The target was a baseplate hub subunit, or possibly a single domain of one. Its binding site combined a helical surface of aromatic and acidic side chains with a neighbouring loop. Every structure and binding outcome described here was computed, and none has been checked by experiment.

Target sequence: MNIKFGQTIPKGYVIEIETWENDGDNYKTQTIFGVEEQEIQQYKYILELFQGSHCNYPDKCGNSEWDVVKDLVIAHIESGVKSGQLTSEFINKTLCIENLENLVEGDNDQEFELLYSLQELLGEPVEYDSDFMRVVSWVKLYIIEEEIQIPNVKALDML

Starting design, an 83-residue minibinder: GLSNKENFLIKYILFLIKRILRILKKYFPDDPELQKEVLKKLEENEKELVKIIENPGDDAEEKLIEIIKRLRKIIRKLKRLAQ

In silico complex, binder last:
Amino acid sequence: MNIKFGQTIPKGYVIEIETWENDGDNYKTQTIFGVEEQEIQQYKYILELFQGSHCNYPDKCGNSEWDVVKDLVIAHIESGVKSGQLTSEFINKTLCIENLENLVEGDNDQEFELLYSLQELLGEPVEYDSDFMRVVSWVKLYIIEEEIQIPNVKALDML
Amino acid sequence: GLSNKENFLIKYILFLIKRILRILKKYFPDDPELQKEVLKKLEENEKELVKIIENPGDDAEEKLIEIIKRLRKIIRKLKRLAQ
Repeated sequence: MNIKFGQTIPKGYVIEIETWENDGDNYKTQTIFGVEEQEIQQYKYILELFQGSHCNYPDKCGNSEWDVVKDLVIAHIESGVKSGQLTSEFINKTLCIENLENLVEGDNDQEFELLYSLQELLGEPVEYDSDFMRVVSWVKLYIIEEEIQIPNVKALDML
Repeated sequence: GLSNKENFLIKYILFLIKRILRILKKYFPDDPELQKEVLKKLEENEKELVKIIENPGDDAEEKLIEIIKRLRKIIRKLKRLAQ
């Protein structure tokens, strides 16, 4: 869980995500504070797409290059909205999707906004190679029952 | 010439610059000192980008990635200031 000195951690749900790239290298942990109850299943719907066992995405890609996988990602989002598993408010807030139709039609700026938002969610790629999209290892859900104030500290020189 | 990956990285850099300009306009319209500082950094990165495009070396990909990392740091700083 990513916590900093002086941080105020709000009461509510927390989602913790471990991601990796390549063959289980470059592990990163992302922490999302202040998650609302109705958002939990929407995060799960998005994150499940990236939960691979041995490679980045289902066998359609063979690699994680954005130009190869973006149509798969966009189709998954469109299906989620059509089925009611995703709301327009959620995809706007978390994925910067203002107009799903423009994204489906191939608007370059919307595609890059989606790429950037996913990289913030899954962690910035380390190598910026075929692993533009990281793979989800696990997702944990917590509830924080009371607001927590992390104290400030005085930094001292050691090395 | 530039490879397909190098062309993709250039497009992403141009998007990141556009995103920074949108953040400045939306969240910092009344902060000319911050705008001037950020625009100077964007200009420096744009000049480096042009040099790479005009004379791509064997290290063009690495240099493009370093520009991306710098621009993402600017975005993170601006997001913290906007909170």

The binder's first helix lay across target residues F112 and Y116, while its third helix reached from Y116 to the target loop carrying E124 and Y128. Each round made one or more changes to the current lead, the best design up to that point.

Round 1 tried F8H, replacing a phenylalanine nestled among the target's W66, D67, F112 and F132. In the presence of F8H, predicted binding appeared greatly diminished, and no reliable bound structure emerged. Histidine is smaller and more polar, which probably made it a poor match for this largely aromatic pocket.

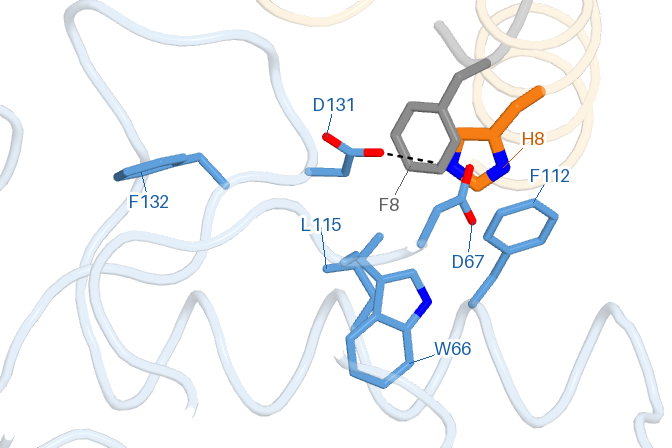
F8H, with the old side chain in gray, the new one in orange, and target residues including W66, F112 and F132 in blue. The close-ups each come from a single predicted structure, whose polar contacts are dashed; the text follows the consensus of the predictions, so the two can differ.

Round 2 combined L16W, I75S and R76H. Binder residues L16 and I75 had rested against the target's Y116, and R76 had formed a salt bridge with its E124. The variant looked like a far worse binder in the prediction and could not be placed with confidence. Crowding, lost packing or a broken charge pair could each have contributed.

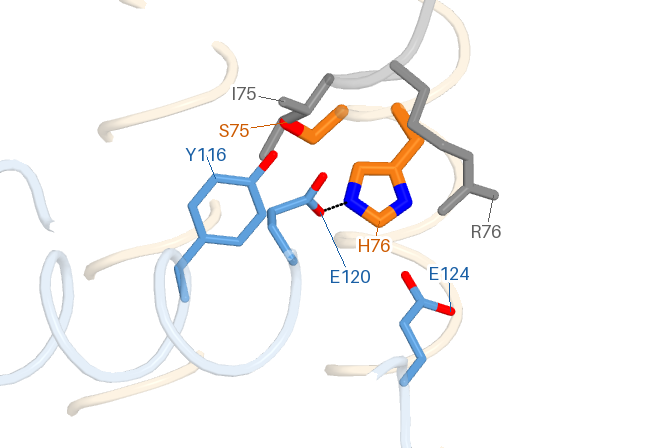
R76H and I75S beside target residues Y116, E120 and E124.

Round 3 paired F15I with K79R. The binder's F15 had covered the target's F112, E113 and Y116, whereas K79 only grazed Y116 and E120. When it came to this pair, modelled binding got much worse, leaving the complex uncertain. A branched isoleucine may not replace a broad, flat ring, though K79R could have shared the blame.

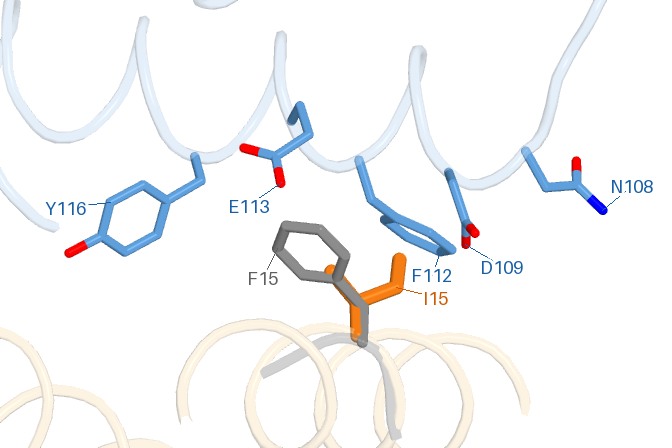
F15I overlaid on the earlier design's pose, near target residues F112, E113 and Y116.

Round 4 made K5Y, at a lysine that hydrogen-bonded to the backbone of the target's Y128 and leaned on D129. With K5Y present, predicted binding appeared enhanced, and this became the current lead. The tyrosine kept those contacts, touched the target's S64 and added a hydrogen bond to the D129 backbone. Nearby, binder F8 traded target D67 for S64, and binder Y12 reached target F132. The ring plausibly seated this end of the helix more snugly.

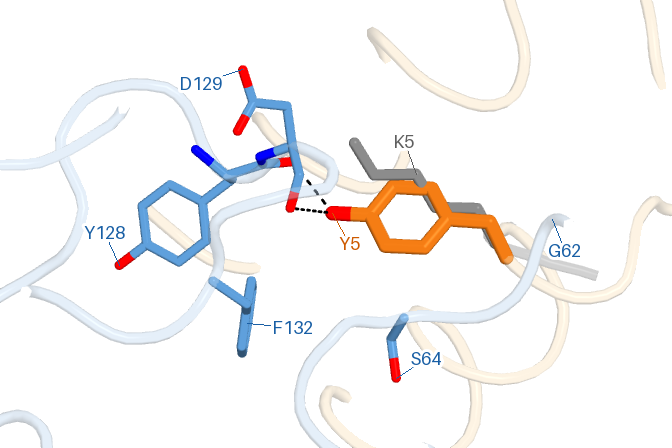
K5Y beside target residues S64, Y128 and D129.

Round 5 tested R72D. The arginine had made salt bridges with the target's E120 and E124, hydrogen-bonded to Q119 and Y128, and lain against Y116. The variant looked like a worse binder than the current lead in the model. Aspartate touched and hydrogen-bonded to Y116, but sat close to the like charge of E124, and binder F15 lost contact with Y116. Swapping attraction for repulsion was a likely cause.

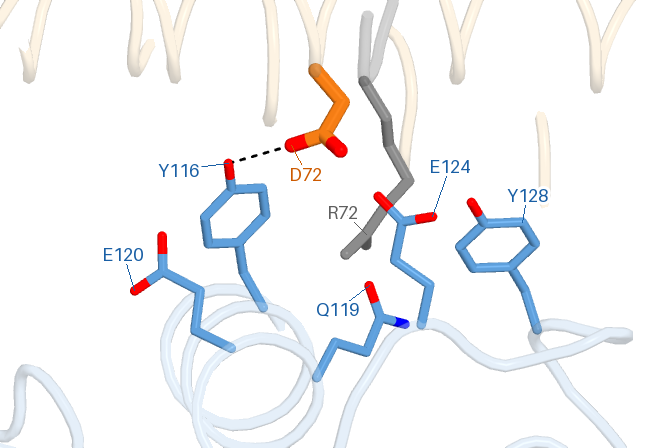
R72D among target residues Y116, E120 and E124.

Round 6 brought K69L, R72I and K79I. Alongside the polar network of binder R72, K69 had touched the target's Y128 and K79 had brushed its E120. Here, computed binding got far worse, with no dependable arrangement of the two proteins. Stripping positive charges from beside an acidic surface probably hurt.

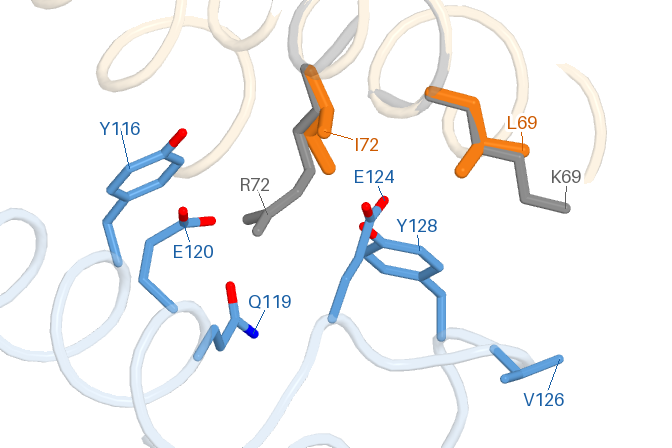
R72I and K69L overlaid on the earlier pose, near target residues E120, E124 and Y128.

Round 7 combined F8I, F15H and I68K. Both phenylalanines had pressed on the target's F112 and its neighbours, and I68 on its Y128. With these changes, predicted binding appeared sharply diminished, and the binder's position was unresolved. Hydrophobic packing may have suffered on both helices.

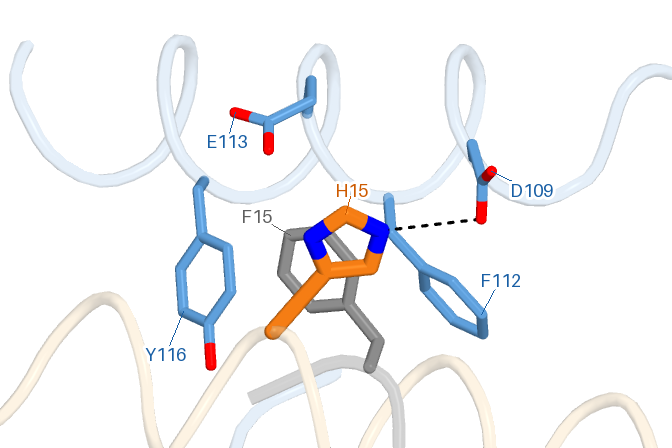
F15H beside target residues F112, E113 and Y116.

Round 8 tried F8M, L16V and R76K, at residues that had respectively filled the aromatic pocket, touched target Y116 and paired with target E124. The variant was predicted to be a much worse binder and gave no trustworthy complex. Losing the ring at binder position 8 would fit round 1, but that change was not isolated here.

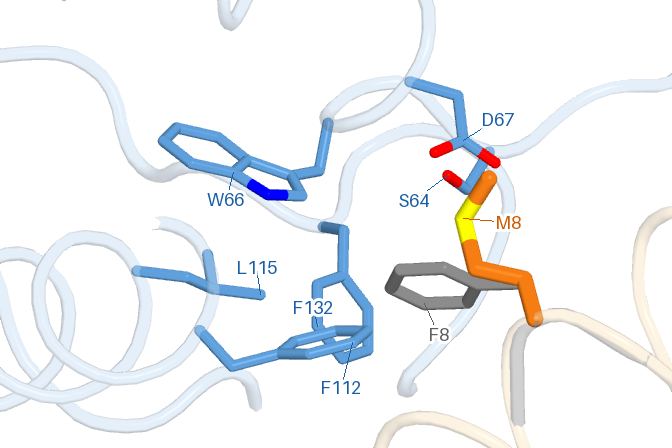
F8M overlaid on the earlier pose, among target residues W66, F112 and F132.

Round 9 paired R19K with Q35I. Binder R19 had formed a salt bridge with the target's E113 and touched Y116, while Q35, on the binder's second helix, had no lasting target contact. For this pair, modelled binding got better, and both changes joined K5Y in the current lead. Lysine kept the arginine's contacts and isoleucine made no steady ones, so the contacts do not explain the gain.

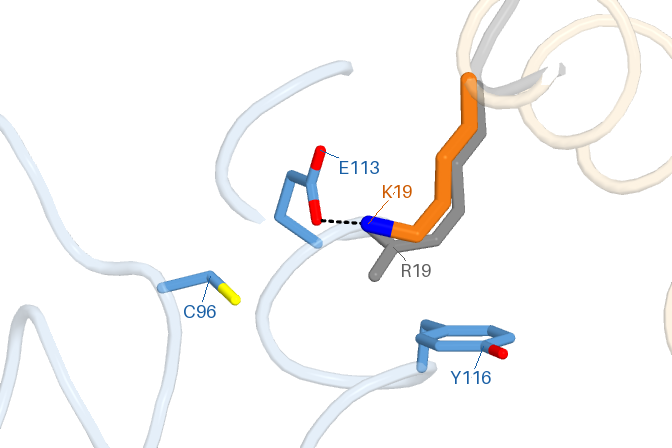
R19K beside target residues E113 and Y116.

Round 10 made F15A, removing a ring that lay on the target's F112 and E113. In its presence, predicted binding appeared greatly reduced, with no convincing bound structure. As a lone change, it showed that the phenylalanine mattered, presumably because a methyl group covers so little of that surface.

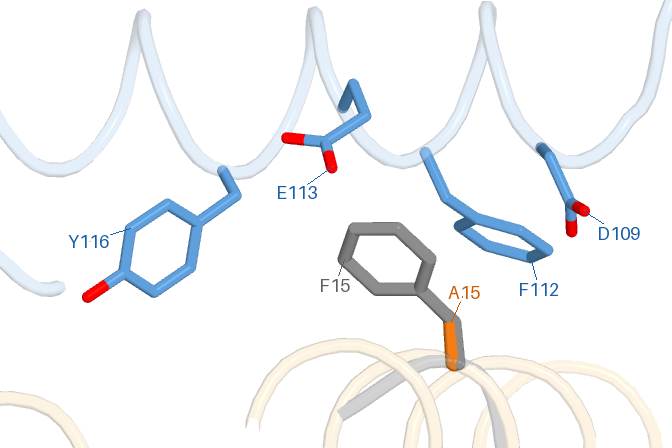
F15A overlaid on the earlier pose, near target residues F112, E113 and Y116.

Round 11 combined N4K, Y12F and K19F. Binder N4 had skimmed target G62, and K19 had paired with target E113 and touched Y116. Binder Y12 had contacted the target's F112, L115 and F132 while hydrogen-bonding to Q119. The modelled variant looked like a far worse binder. The new K4 made no steady contact, F12 lay against target F112, L115 and Y116, and F19 kept only Y116. Binder R72 also lost its hydrogen bond to target Y128. Any of the lost polar links, including the E113 salt bridge, might have been responsible.

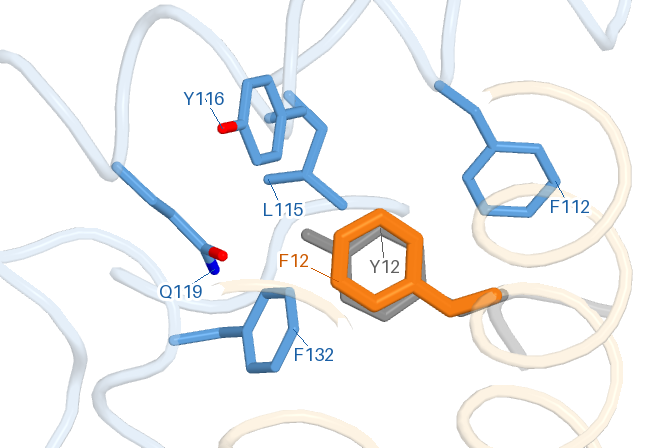
Y12F among target residues F112, L115 and Q119.

Round 12 tested K11V, K69Y and R72W. The lysines had touched the target's F112 and Y128 respectively, and the arginine had bridged its E120 and E124. With this set, expected binding got much worse, and no clear docking position emerged. Bulky neutral rings may have been poor substitutes for flexible, positive side chains.

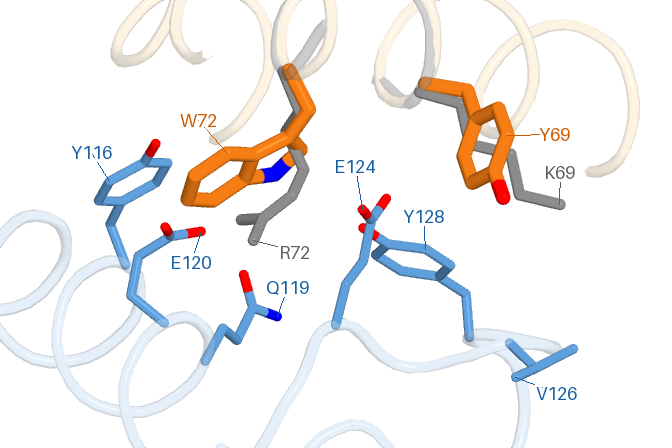
R72W and K69Y overlaid on the earlier pose, near target residues E120, E124 and Y128.

Round 13 paired F15L with R72M, altering both the ring on target F112 and the arginine at target E120 and E124. With both present, computed binding appeared severely diminished, and the complex was uncertain. Leucine kept hydrophobicity and methionine much of the length, but ring shape, charge or both were apparently needed.

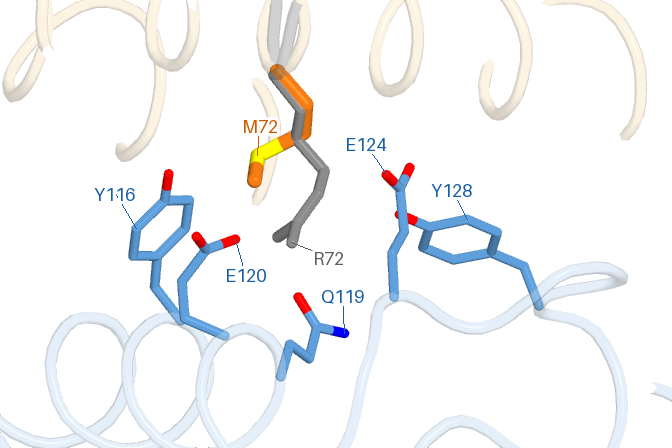
R72M overlaid on the earlier pose, near target residues Q119, E120 and E124.

Round 14 tried Y5S and R22H. The tyrosine had contacted the target's G62, S64, Y128 and D129, and the arginine had formed a salt bridge with its E113. The variant looked like a worse binder in the prediction. Neither new residue held a steady contact. Binder F8, L9 and Y12 all lost target F132, although F8 picked up D67 and D131. The first helix seemed to have lost support at both ends.

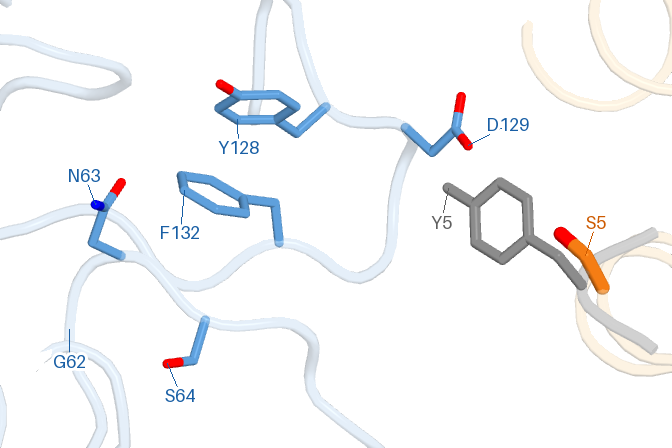
Y5S beside target residues G62, S64, Y128 and D129.

Round 15 combined N4D, Y12F and L16V. Binder N4 had only brushed target G62, Y12 had sat on target F112, L115 and F132 with its hydrogen bond to Q119, and L16 had touched target Y116. When it came to this trio, predicted binding got better, and all three entered the current lead. The new D4 had no steady contact, F12 met target F112, L115 and Y116, and V16 kept Y116, while binder L9 lost target F132.

These contacts do not reveal which change helped. They do suggest that the hydrogen bond from position 12 was dispensable, and that N4K or K19F was the likelier problem in round 11. Likewise, L16V became a less likely culprit for round 8.

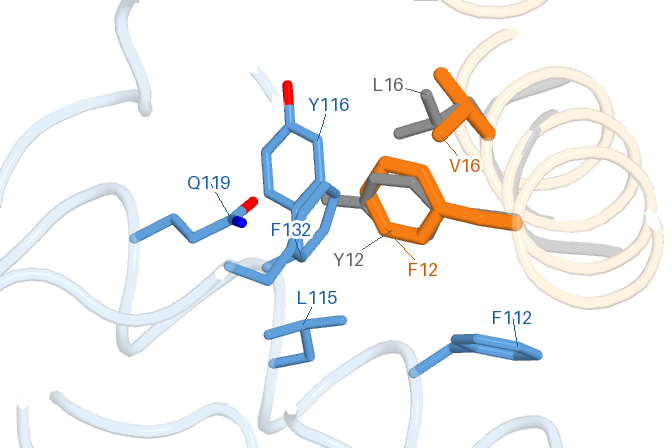
Y12F and L16V beside target residues F112, L115 and Y116.

Round 16 made F8M, F12N and I65L. The two rings had shared the target's F112 and the hydrophobic surface around it, and I65 had touched its Y128. In the presence of these changes, modelled binding appeared much weaker, with no reliable placement. Removing neighbouring rings probably hollowed out the centre of the interface.

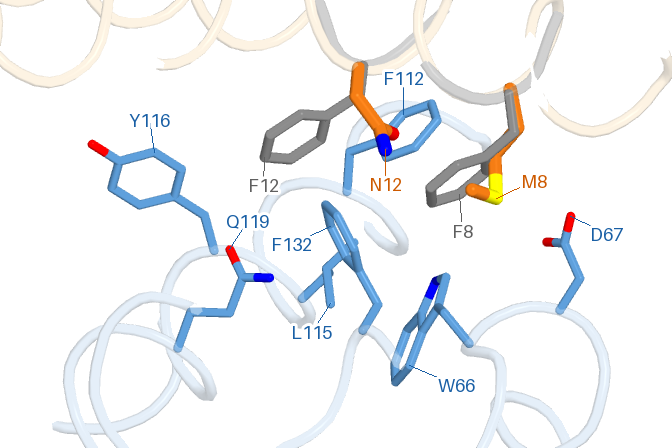
F8M and F12N overlaid on the earlier pose, among target residues W66, F112, L115 and F132.

Round 17 tested F15L, K19D and R72K. Binder F15 had spanned target F112, E113 and Y116, while K19 had paired with target E113, and R72 with E120 and E124. The variant was predicted to bind far worse than the current lead, and its position was unresolved. An aspartate facing E113, a missing ring and lysine's more limited hydrogen bonding were all plausible causes.

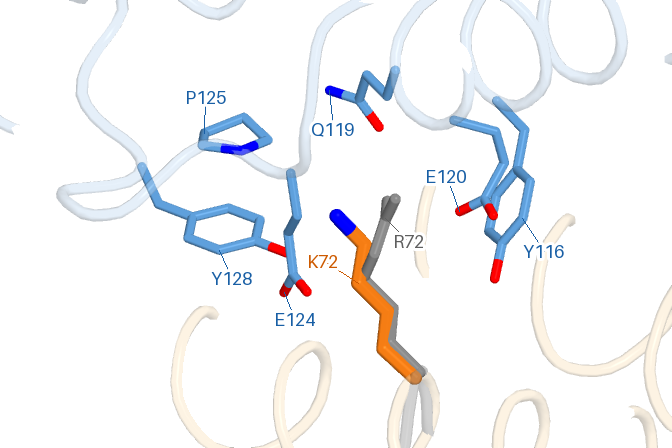
R72K overlaid on the earlier pose, near target residues Q119, E120 and E124.

Round 18 combined F12Y, K18Y and K79D. Binder F12 had lain against target F112, L115 and Y116, and the lysines had formed salt bridges with target D109 and E120 respectively. Here, computed binding got far worse, with no credible complex. Since earlier leads had carried tyrosine at position 12, the lost charge pairs were the stronger suspects.

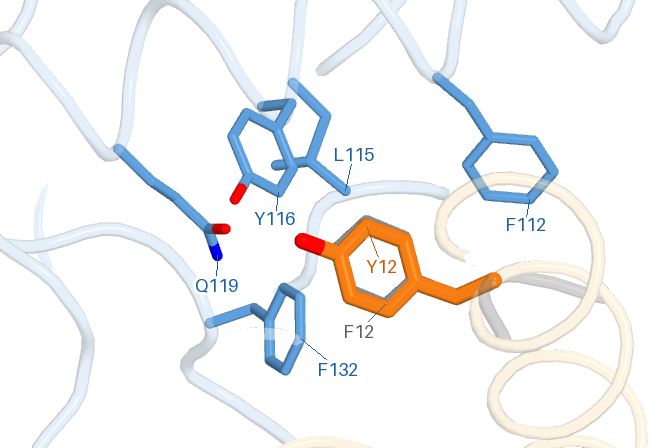
F12Y overlaid on the earlier pose, near target residues F112, L115 and Q119.

The best design overall came from round 15 and carried N4D, K5Y, Y12F, L16V, R19K and Q35I. It was predicted to bind far better than the start, with a confidently modelled interface.

Final sequence: GLSDYENFLIKFILFVIKKILRILKKYFPDDPELIKEVLKKLEENEKELVKIIENPGDDAEEKLIEIIKRLRKIIRKLKRLAQ

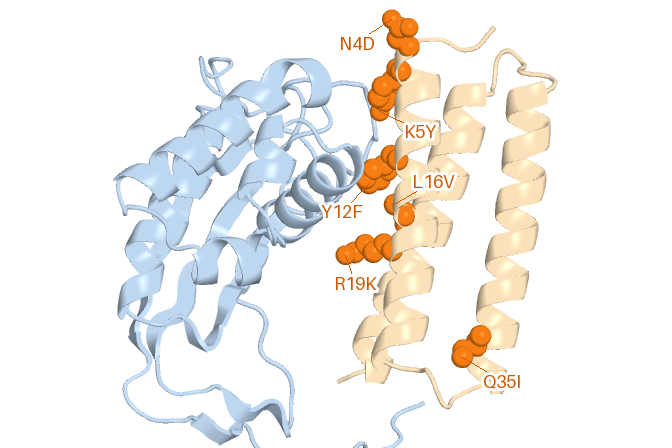
The final complex, with the target in pale blue, the binder in pale orange and the side chains that differ from the start as orange spheres.

Against this target, the predictions favor an aromatic stripe along the binder's first helix. That means phenylalanine at 8 for the pocket of target W66, F112 and F132, phenylalanine or tyrosine at 12, and phenylalanine at 15 over target F112 and E113. Tyrosine at 5 extends the stripe to the target's loop. Aliphatic side chains fill in around it, with binder V16 and I75 on target Y116, and binder I65 and I68 on target Y128.

Around that core, the predictions favor positive charge: binder K18 facing target D109, K19 and R22 facing E113, and R72, R76 and K79 facing E120 and E124. Single changes give the clearest support for binder Y5, F8, F15 and R72, while the other preferences rest on contacts and combined changes. The things to avoid are shrinking the rings at 8 and 15 or making them polar, giving up the arginine at 72, and placing acidic side chains opposite the target's glutamates.